# Editing an antibody Fv against a DUF5655 domain-containing protein

The target was a DUF5655 domain-containing protein from an unclassified Microbacterium.

Target sequence: MDQEPTVEQYLDGKSPEVVALYDRFIELAEGCGPFIYSVNKSAITIKGTRRGFAGVVPGDDHLRGYLDLTRAIGADPRIQRSAPYESRLFVNYFRVTSLDEMDDTFAQWLAEAYEVGRGAHLAGPKQR

Starting Fv, numbered sequentially along each chain: VH: QVQLVQSGPEVKKPGASVKVSCKASGYTFIYHIMSWVRQAPGQGLEWLGWINPLIGVPNYAQKFQGRVTMTTDTSTSTASMELRSLRSDDTAVYYCARQLSEKPEGLPQWVRAGLDPWGQGTLVTVSS VL: DIQMTQSPVSLSASVGDRVTITCRASQSISKYLNWYQQKPGRAPKLLIYYASRLHTGGPSRFSGRGSETEFSLTISSLQPEDFATYYCQQDYSTLFTFGQGTKLEIK

Predicted structure:
Amino acid sequence: MDQEPTVEQYLDGKSPEVVALYDRFIELAEGCGPFIYSVNKSAITIKGTRRGFAGVVPGDDHLRGYLDLTRAIGADPRIQRSAPYESRLFVNYFRVTSLDEMDDTFAQWLAEAYEVGRGAHLAGPKQR
Amino acid sequence: QVQLVQSGPEVKKPGASVKVSCKASGYTFIYHIMSWVRQAPGQGLEWLGWINPLIGVPNYAQKFQGRVTMTTDTSTSTASMELRSLRSDDTAVYYCARQLSEKPEGLPQWVRAGLDPWGQGTLVTVSS
Amino acid sequence: DIQMTQSPVSLSASVGDRVTITCRASQSISKYLNWYQQKPGRAPKLLIYYASRLHTGGPSRFSGRGSETEFSLTISSLQPEDFATYYCQQDYSTLFTFGQGTKLEIK
């Protein structure tokens, strides 16, 4: 069985600027509430009590990743694309190159994703 | 300097409600969940829940579900907790406390780092 | 909910003694275990987080260890100001819980 990668391996060789982007992302995620890491070959993923809700992949000069929300995020230069995912979710792919891009709006998206991680999307009636 | 300053003591009759406020200063209020913890005279610490100030979404202990409401006002950096249908065994000192997260030296990831600081506490006395 | 059980409930010790207090979790909590000191009439004060990390400004005579379900707090040389009640607390789950406390009396 192949060993899963570690956060250290994902960050190995990355510039201080990319590491800072990763640290900012995780700092914002910690502000939402308790979660655990689930690092795999596709991404550094983070999971709430019910399911995974976000993931990141450090690049050479950027941080890319995704956020699982109950909606597609509208037009925003940080959002590369959005796609339906399962019956009630959208995966929103993002790419950021500066700390300034992880602002209060980004923090709000991450907080919405955290609620998906707690299973909030499963509690509501389908008509709503 | 990081501070949490709580409202003054309250005396209530059974069946009433009480609202305790907690004013935060010295840190970015919306990036940390806030817990409420109480302590009856001569007893241990009992957690009531936390709230994410960024999105205003609380998470309550099951024992208090239906009787407690936690809110925040981001314009004043103030968290509030209301406990309804008071009983004599609700007599306690009520604390607000900020959740920390840290990236400890020698660890690859951020971790939850407990509650710091705590407010000074608010005595709520429920007697007929 | 994750139950946290402290032992002993109370103890007395002399200045200079080495004191150890234990905390057991009803399920694995990894290292998400914090220790607080509370003096009478005061709010609790964070001492140790993540099982073994001393919080900024805490005295170096306090140390923590453990993982999974069994944890301990040790005071290497008890001082008069260490008279207090000590609580463990888990922040592993979204439903935080405290141990019942250990009252430490100095003789």

Every structure and binding effect described here was predicted by computer, and none was measured.

## VH R112A

VH Arg112, in CDR-H3, lay against target Pro34 and hydrogen-bonded to the backbone of Phe35. After R112A, the predicted interface was much less stable than that of the reference, meaning the best design so far, here the starting Fv. The variant could not be placed reliably on the target. Alanine has neither arginine's reach nor its hydrogen-bond donors, so the edit probably removed an anchor on this target loop.

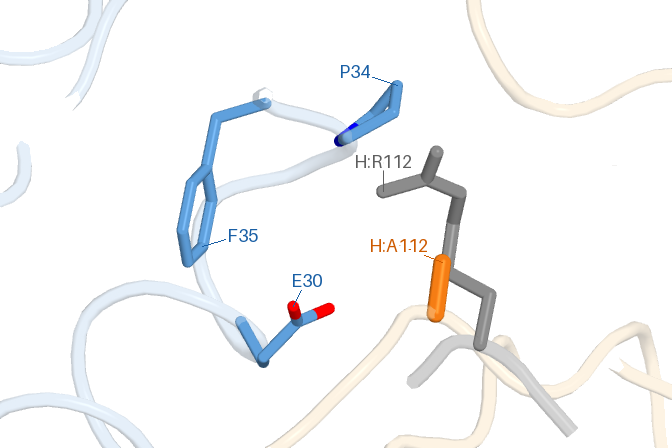
VH R112A near target Glu30, Pro34 and Phe35, with the old side chain gray, the new one orange and target residues blue. Only one of the repeated predictions is pictured each time, with dashes for its possible hydrogen bonds; the text counts only contacts that most of the models share.

## VH I30P

VH Ile30, in CDR-H1, only grazed target Asp104. Following I30P, the modelled complex was less stable. Proline made no lasting contact with the target, and its backbone constraint may also have disturbed the neighboring VH Tyr31, which hydrogen-bonded to Asp104 in the reference.

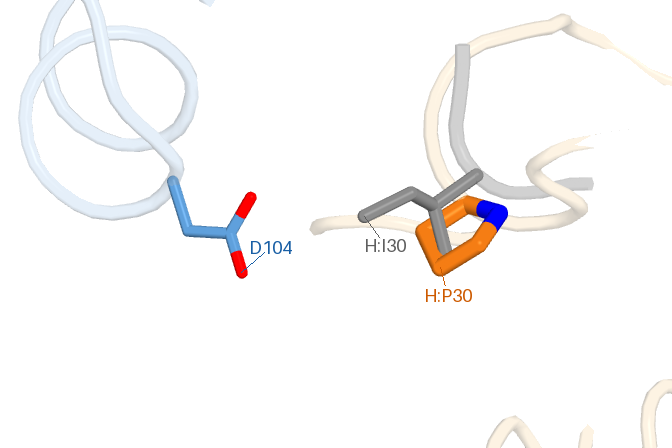
VH I30P beside target Asp104.

## VL T94D

VL Thr94, in CDR-L3, rested on target Pro34. For predicted binding, T94D was beneficial, and the variant became the reference. Aspartate kept that contact, reached target Thr49 and formed a salt bridge with Arg118. The gain probably came from giving this positively charged helix residue a negative partner.

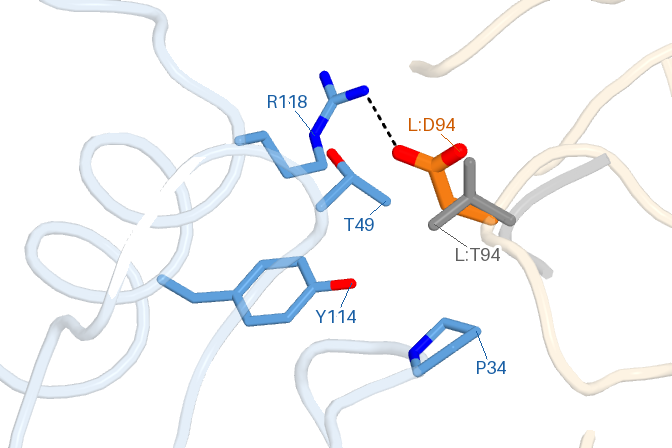
VL T94D with target Pro34, Thr49, Tyr114 and Arg118.

## VH K103F

VH Lys103, in CDR-H3, lay against target Asp23 and formed a salt bridge with it. The K103F variant was predicted to be a far worse binder than the reference. No dependable binding arrangement emerged. An aromatic ring cannot replace a charge pair, and its bulk may have fitted poorly beside the carboxylate.

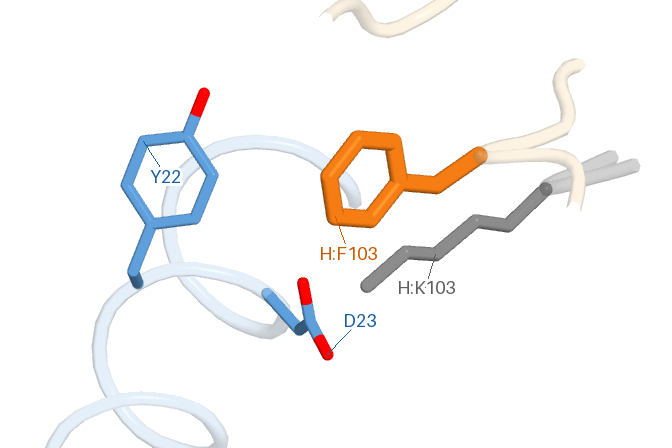
VH K103F, laid onto the earlier design's pose, with target Tyr22 and Asp23.

## VL D94L

The edit D94L replaced VL Asp94, which touched target Pro34 and Thr49 and paired with Arg118. The predicted hold on the target became looser. Leucine still met Pro34 and Thr49, but the salt bridge disappeared, and VH Asn59 stopped packing against Arg118. New contacts from VH Tyr31 and Trp110 did not compensate, suggesting that position 94 needed charge more than nonpolar bulk.

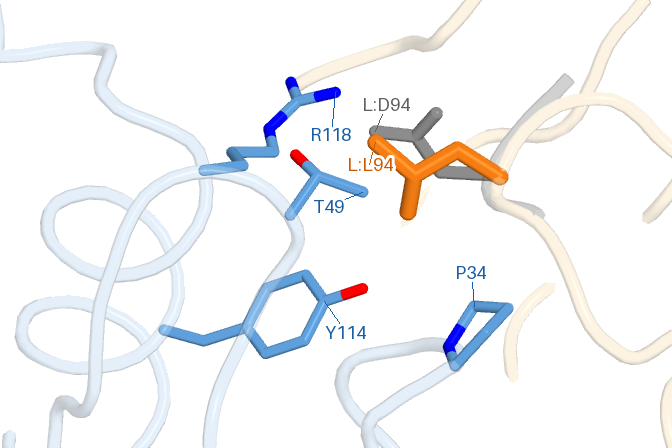
VL D94L among target Pro34, Thr49, Tyr114 and Arg118.

## VH Q109E

VH Gln109, in CDR-H3, leaned on Tyr37 in a target strand. After Q109E, the computed affinity was much lower. Glutamate still touched Tyr37 and also reached target Val7, so the contacts did not explain the drop. The new charge may have been costly beside these largely nonpolar side chains, or repelled by nearby target Glu8.

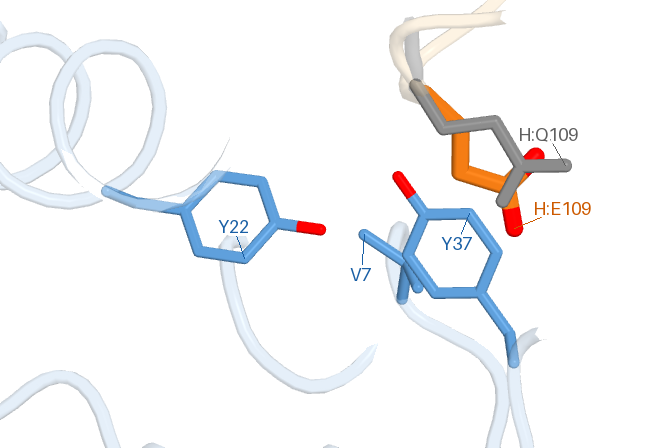
VH Q109E with target Val7, Tyr22 and Tyr37.

## VH L54I

VH Leu54, in CDR-H2, sat against Ala107 and Gln108 on a target helix. With L54I, the modelled interface was plausibly more stable, and the edit was carried forward. Isoleucine kept the same partners. Elsewhere, VH Ile30 settled onto target Asp104 and VH Tyr31 onto Ala107, while VH Trp50 left Pro34. Branching closer to the backbone may have let CDR-H1 sit more snugly against the helix.

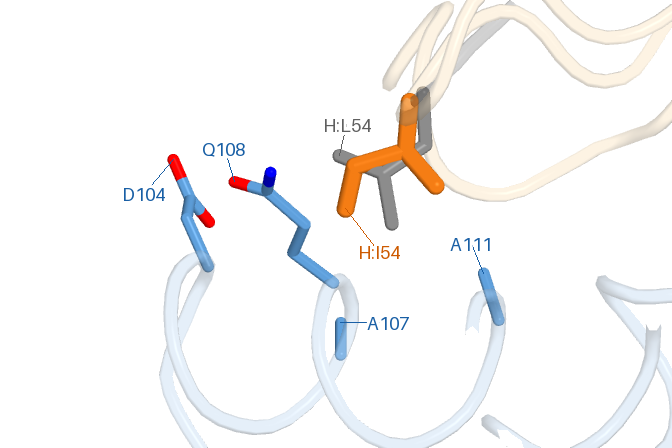
VH L54I beside target Asp104, Ala107, Gln108 and Ala111.

## VH W110K

VH Trp110, in CDR-H3, covered Asp23, Ile26 and Glu27 on a target helix and hydrogen-bonded to the Asp23 backbone. Following W110K, the predicted complex was far less stable. Those contacts gave way to a backbone hydrogen bond with target Tyr37, and other loops changed partners, with VL Asp94 losing a hydrogen bond to Thr49. Although this patch is acidic, it apparently needed a broad ring more than a positive charge.

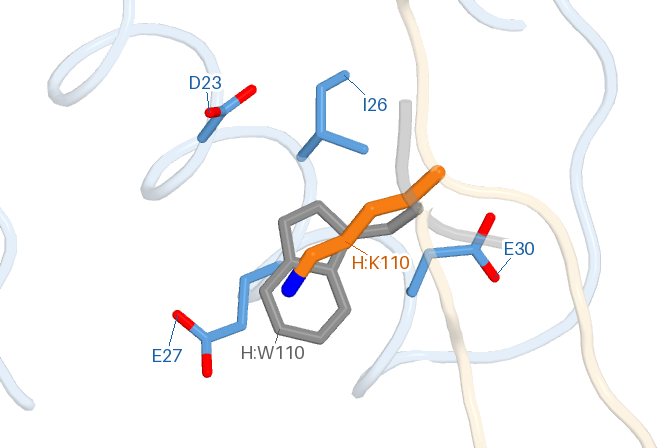
VH W110K with target Asp23, Ile26, Glu27 and Glu30.

## VH I30K

VH Ile30 now packed against target Asp104. For modelled binding, I30K was harmful. Lysine kept the contact and added a salt bridge to Asp104, so the contacts alone did not account for the result. An exposed charge pair may have been worth little, and isoleucine may have supported the loop's shape better than either lysine or proline.

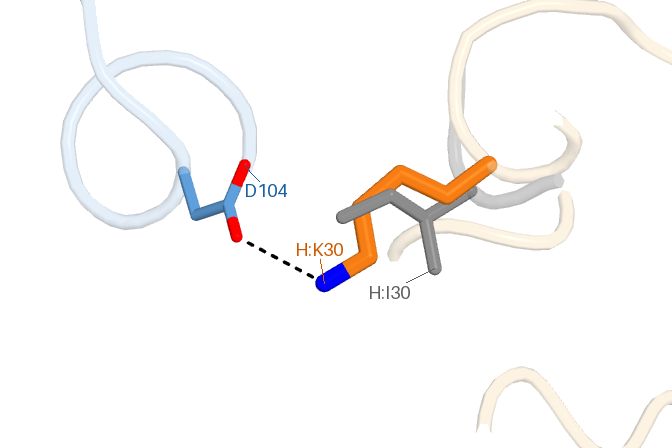
VH I30K next to target Asp104.

## VH Q99Y and VH L100K

Neither VH Gln99 nor VH Leu100, both in CDR-H3, touched the target consistently. The variant combining Q99Y and L100K was predicted to bind better and became the reference. Tyr99 lay on target Gly33 and Pro34, while Lys100 made no persistent contact. VH Trp50 returned to Pro34 but left Tyr114 and Arg118, and VH Ile55 left Glu115. A ring could suit the exposed glycine and proline surface, but this variant could not separate the two edits.

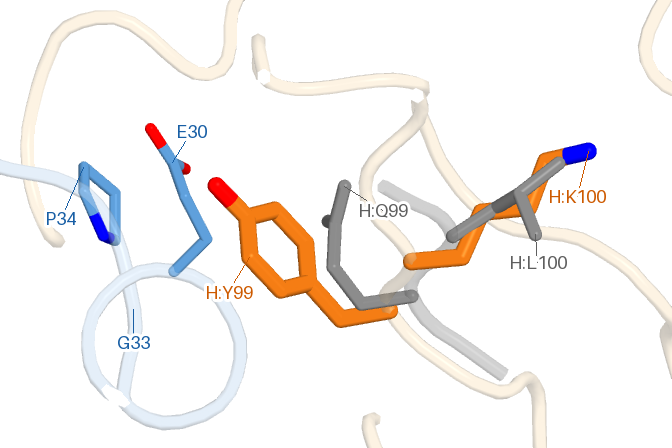
VH Q99Y and L100K near target Glu30, Gly33 and Pro34.

## VL S93D

VL Ser93, in CDR-L3, just brushed target Pro34. S93D left the predicted hold neither appreciably tighter nor looser, and it was not kept. Aspartate only skimmed target Pro34 and Thr49. Unlike its neighbor VL Asp94, it found no positive partner, which may explain the lack of effect.

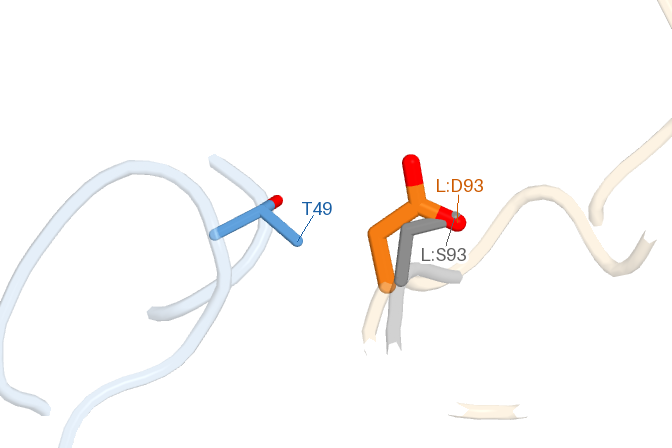
VL S93D near target Thr49.

## VH I30T and VL D94E

VH Ile30 rested on target Asp104, while VL Asp94 hydrogen-bonded to Thr49 and formed its salt bridge with Arg118. After I30T and D94E together, the expected affinity was lower. Threonine lost contact with the target. Glutamate kept the salt bridge and still touched Thr49, but without the hydrogen bond. VH Tyr31 gained packing on target Asp104, and VH Trp50 left Pro34. The smaller residue at VH 30, the longer acid at VL 94, or both could have been responsible.

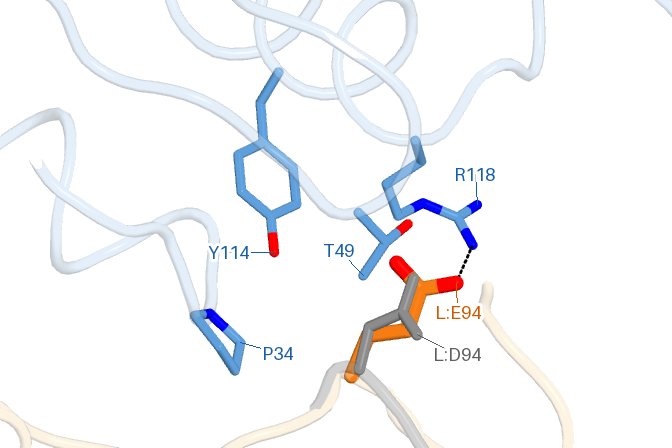
VL D94E, one of the paired edits, with target Pro34, Thr49, Tyr114 and Arg118.

## VH Y99T

VH Tyr99 covered target Gly33 and Pro34. After Y99T, the computed interface was plausibly less stable. Threonine, like the original glutamine, had no steady partner on the target, and added packing of VH Lys103 on Asp23 did not offset the loss. Because VH Lys100 remained in place, this supported a contribution from the tyrosine ring itself, although the value of Lys100 stayed unknown.

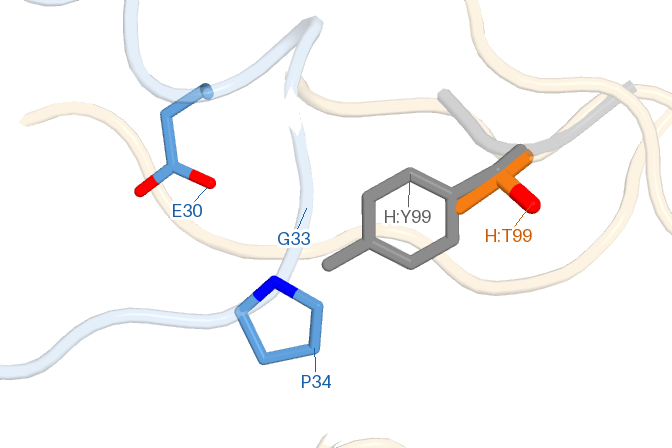
VH Y99T beside target Glu30, Gly33 and Pro34.

## VL F96N

VL Phe96, in CDR-L3, also pressed on target Pro34. Following F96N, the modelled complex was less stable. Asparagine did not stay in contact with the target, and the backbone hydrogen bond between VH Ile33 and target Gly31 disappeared, although other VH residues gained packing on Gly33 and Asp23. Aromatic rings pair well with proline, so a small polar residue probably left a gap around Pro34.

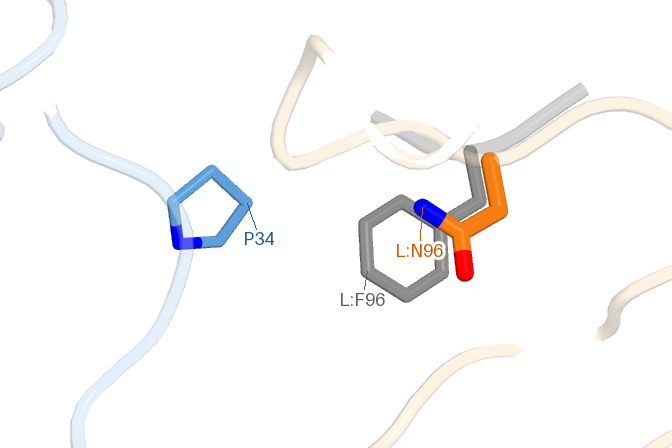
VL F96N next to target Pro34.

## VH N59R and VL D94A

VH Asn59, in CDR-H2, hydrogen-bonded to target Arg118, while VL Asp94 paired with the same arginine and bonded to Thr49. For predicted binding, N59R with D94A was very harmful. Arg59 brought a positive charge close to Arg118, and Ala94 touched only target Pro34. The backbone bond from VH Ile33 to target Gly31 was also lost. Repulsion and the missing salt bridge probably compounded each other, but their shares could not be separated.

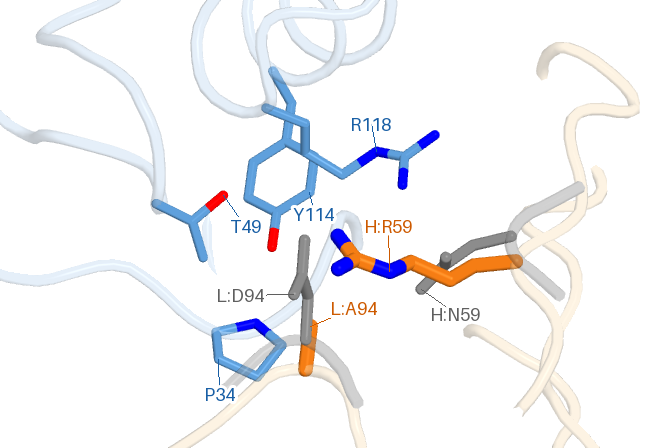
VH N59R and VL D94A with target Pro34, Thr49, Tyr114 and Arg118.

## VH N52D

VH Asn52, in CDR-H2, made only glancing contact with target Cys32 and Ala111. The N52D variant was predicted to be a much worse binder than the reference. Its position on the target was uncertain, and the faint original contacts did not explain so large an effect. Aspartate may have buried an unpaired charge near an acidic helix, or lost an amide that helped shape the binder's loop.

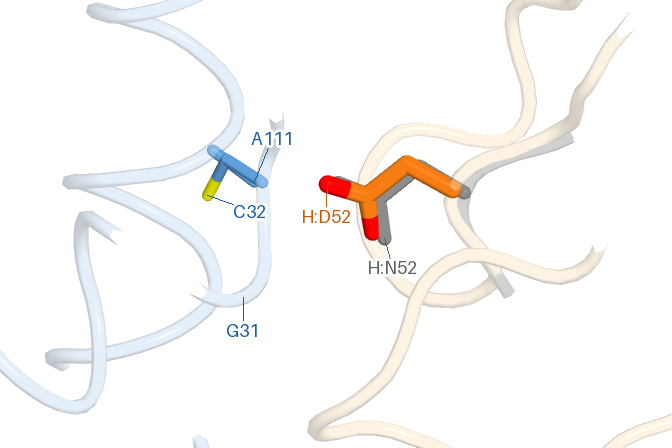
VH N52D, laid onto the earlier design's pose, with target Gly31, Cys32 and Ala111.

## The best design

The best design carried VL T94D with VH L54I, Q99Y and L100K. Its interface was modelled with confidence, and it was predicted to bind far better than the starting Fv.

Final sequence: VH: QVQLVQSGPEVKKPGASVKVSCKASGYTFIYHIMSWVRQAPGQGLEWLGWINPIIGVPNYAQKFQGRVTMTTDTSTSTASMELRSLRSDDTAVYYCARYKSEKPEGLPQWVRAGLDPWGQGTLVTVSS VL: DIQMTQSPVSLSASVGDRVTITCRASQSISKYLNWYQQKPGRAPKLLIYYASRLHTGGPSRFSGRGSETEFSLTISSLQPEDFATYYCQQDYSDLFTFGQGTKLEIK

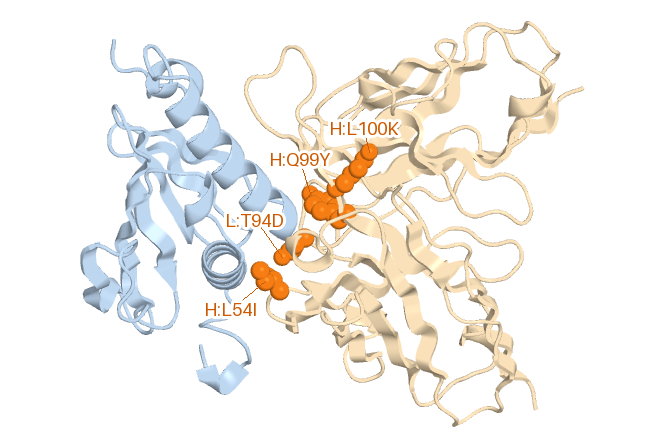
The whole final complex, with the target pale blue, the binder pale orange and side chains that differ from the start shown as orange spheres.

## What this target wants from a binder

The predictions favored aromatic cover for the target's Gly33 and Pro34 loop, supplied by VH Tyr99 and VL Phe96 alongside VH Trp50, with VH Arg112 reaching the backbone of target Phe35. On the helix from Asp23 to Glu30, they favored a broad tryptophan at VH 110 and a positive lysine at VH 103 opposite Asp23.

Around target Arg118 and Thr49, the favored arrangement was a short acid at VL 94 with a neutral hydrogen-bond partner at VH 59. Beside target Asp104, Ala107 and Gln108, isoleucine fared best of the residues tried at VH 30 and VH 54.

The predictions argued against shrinking the aromatic residues, removing the charges at VH 103, VH 112 or VL 94, and turning the amides at VH 52 or VH 109 into acids. Placing a positive residue at VH 59 while removing the VL 94 acid was also strongly disfavored. Charge had to suit its exact position: aspartate helped at VL 94 but did little at VL 93, and lysine was disfavored at VH 30 and VH 110 even though both faced acidic target residues.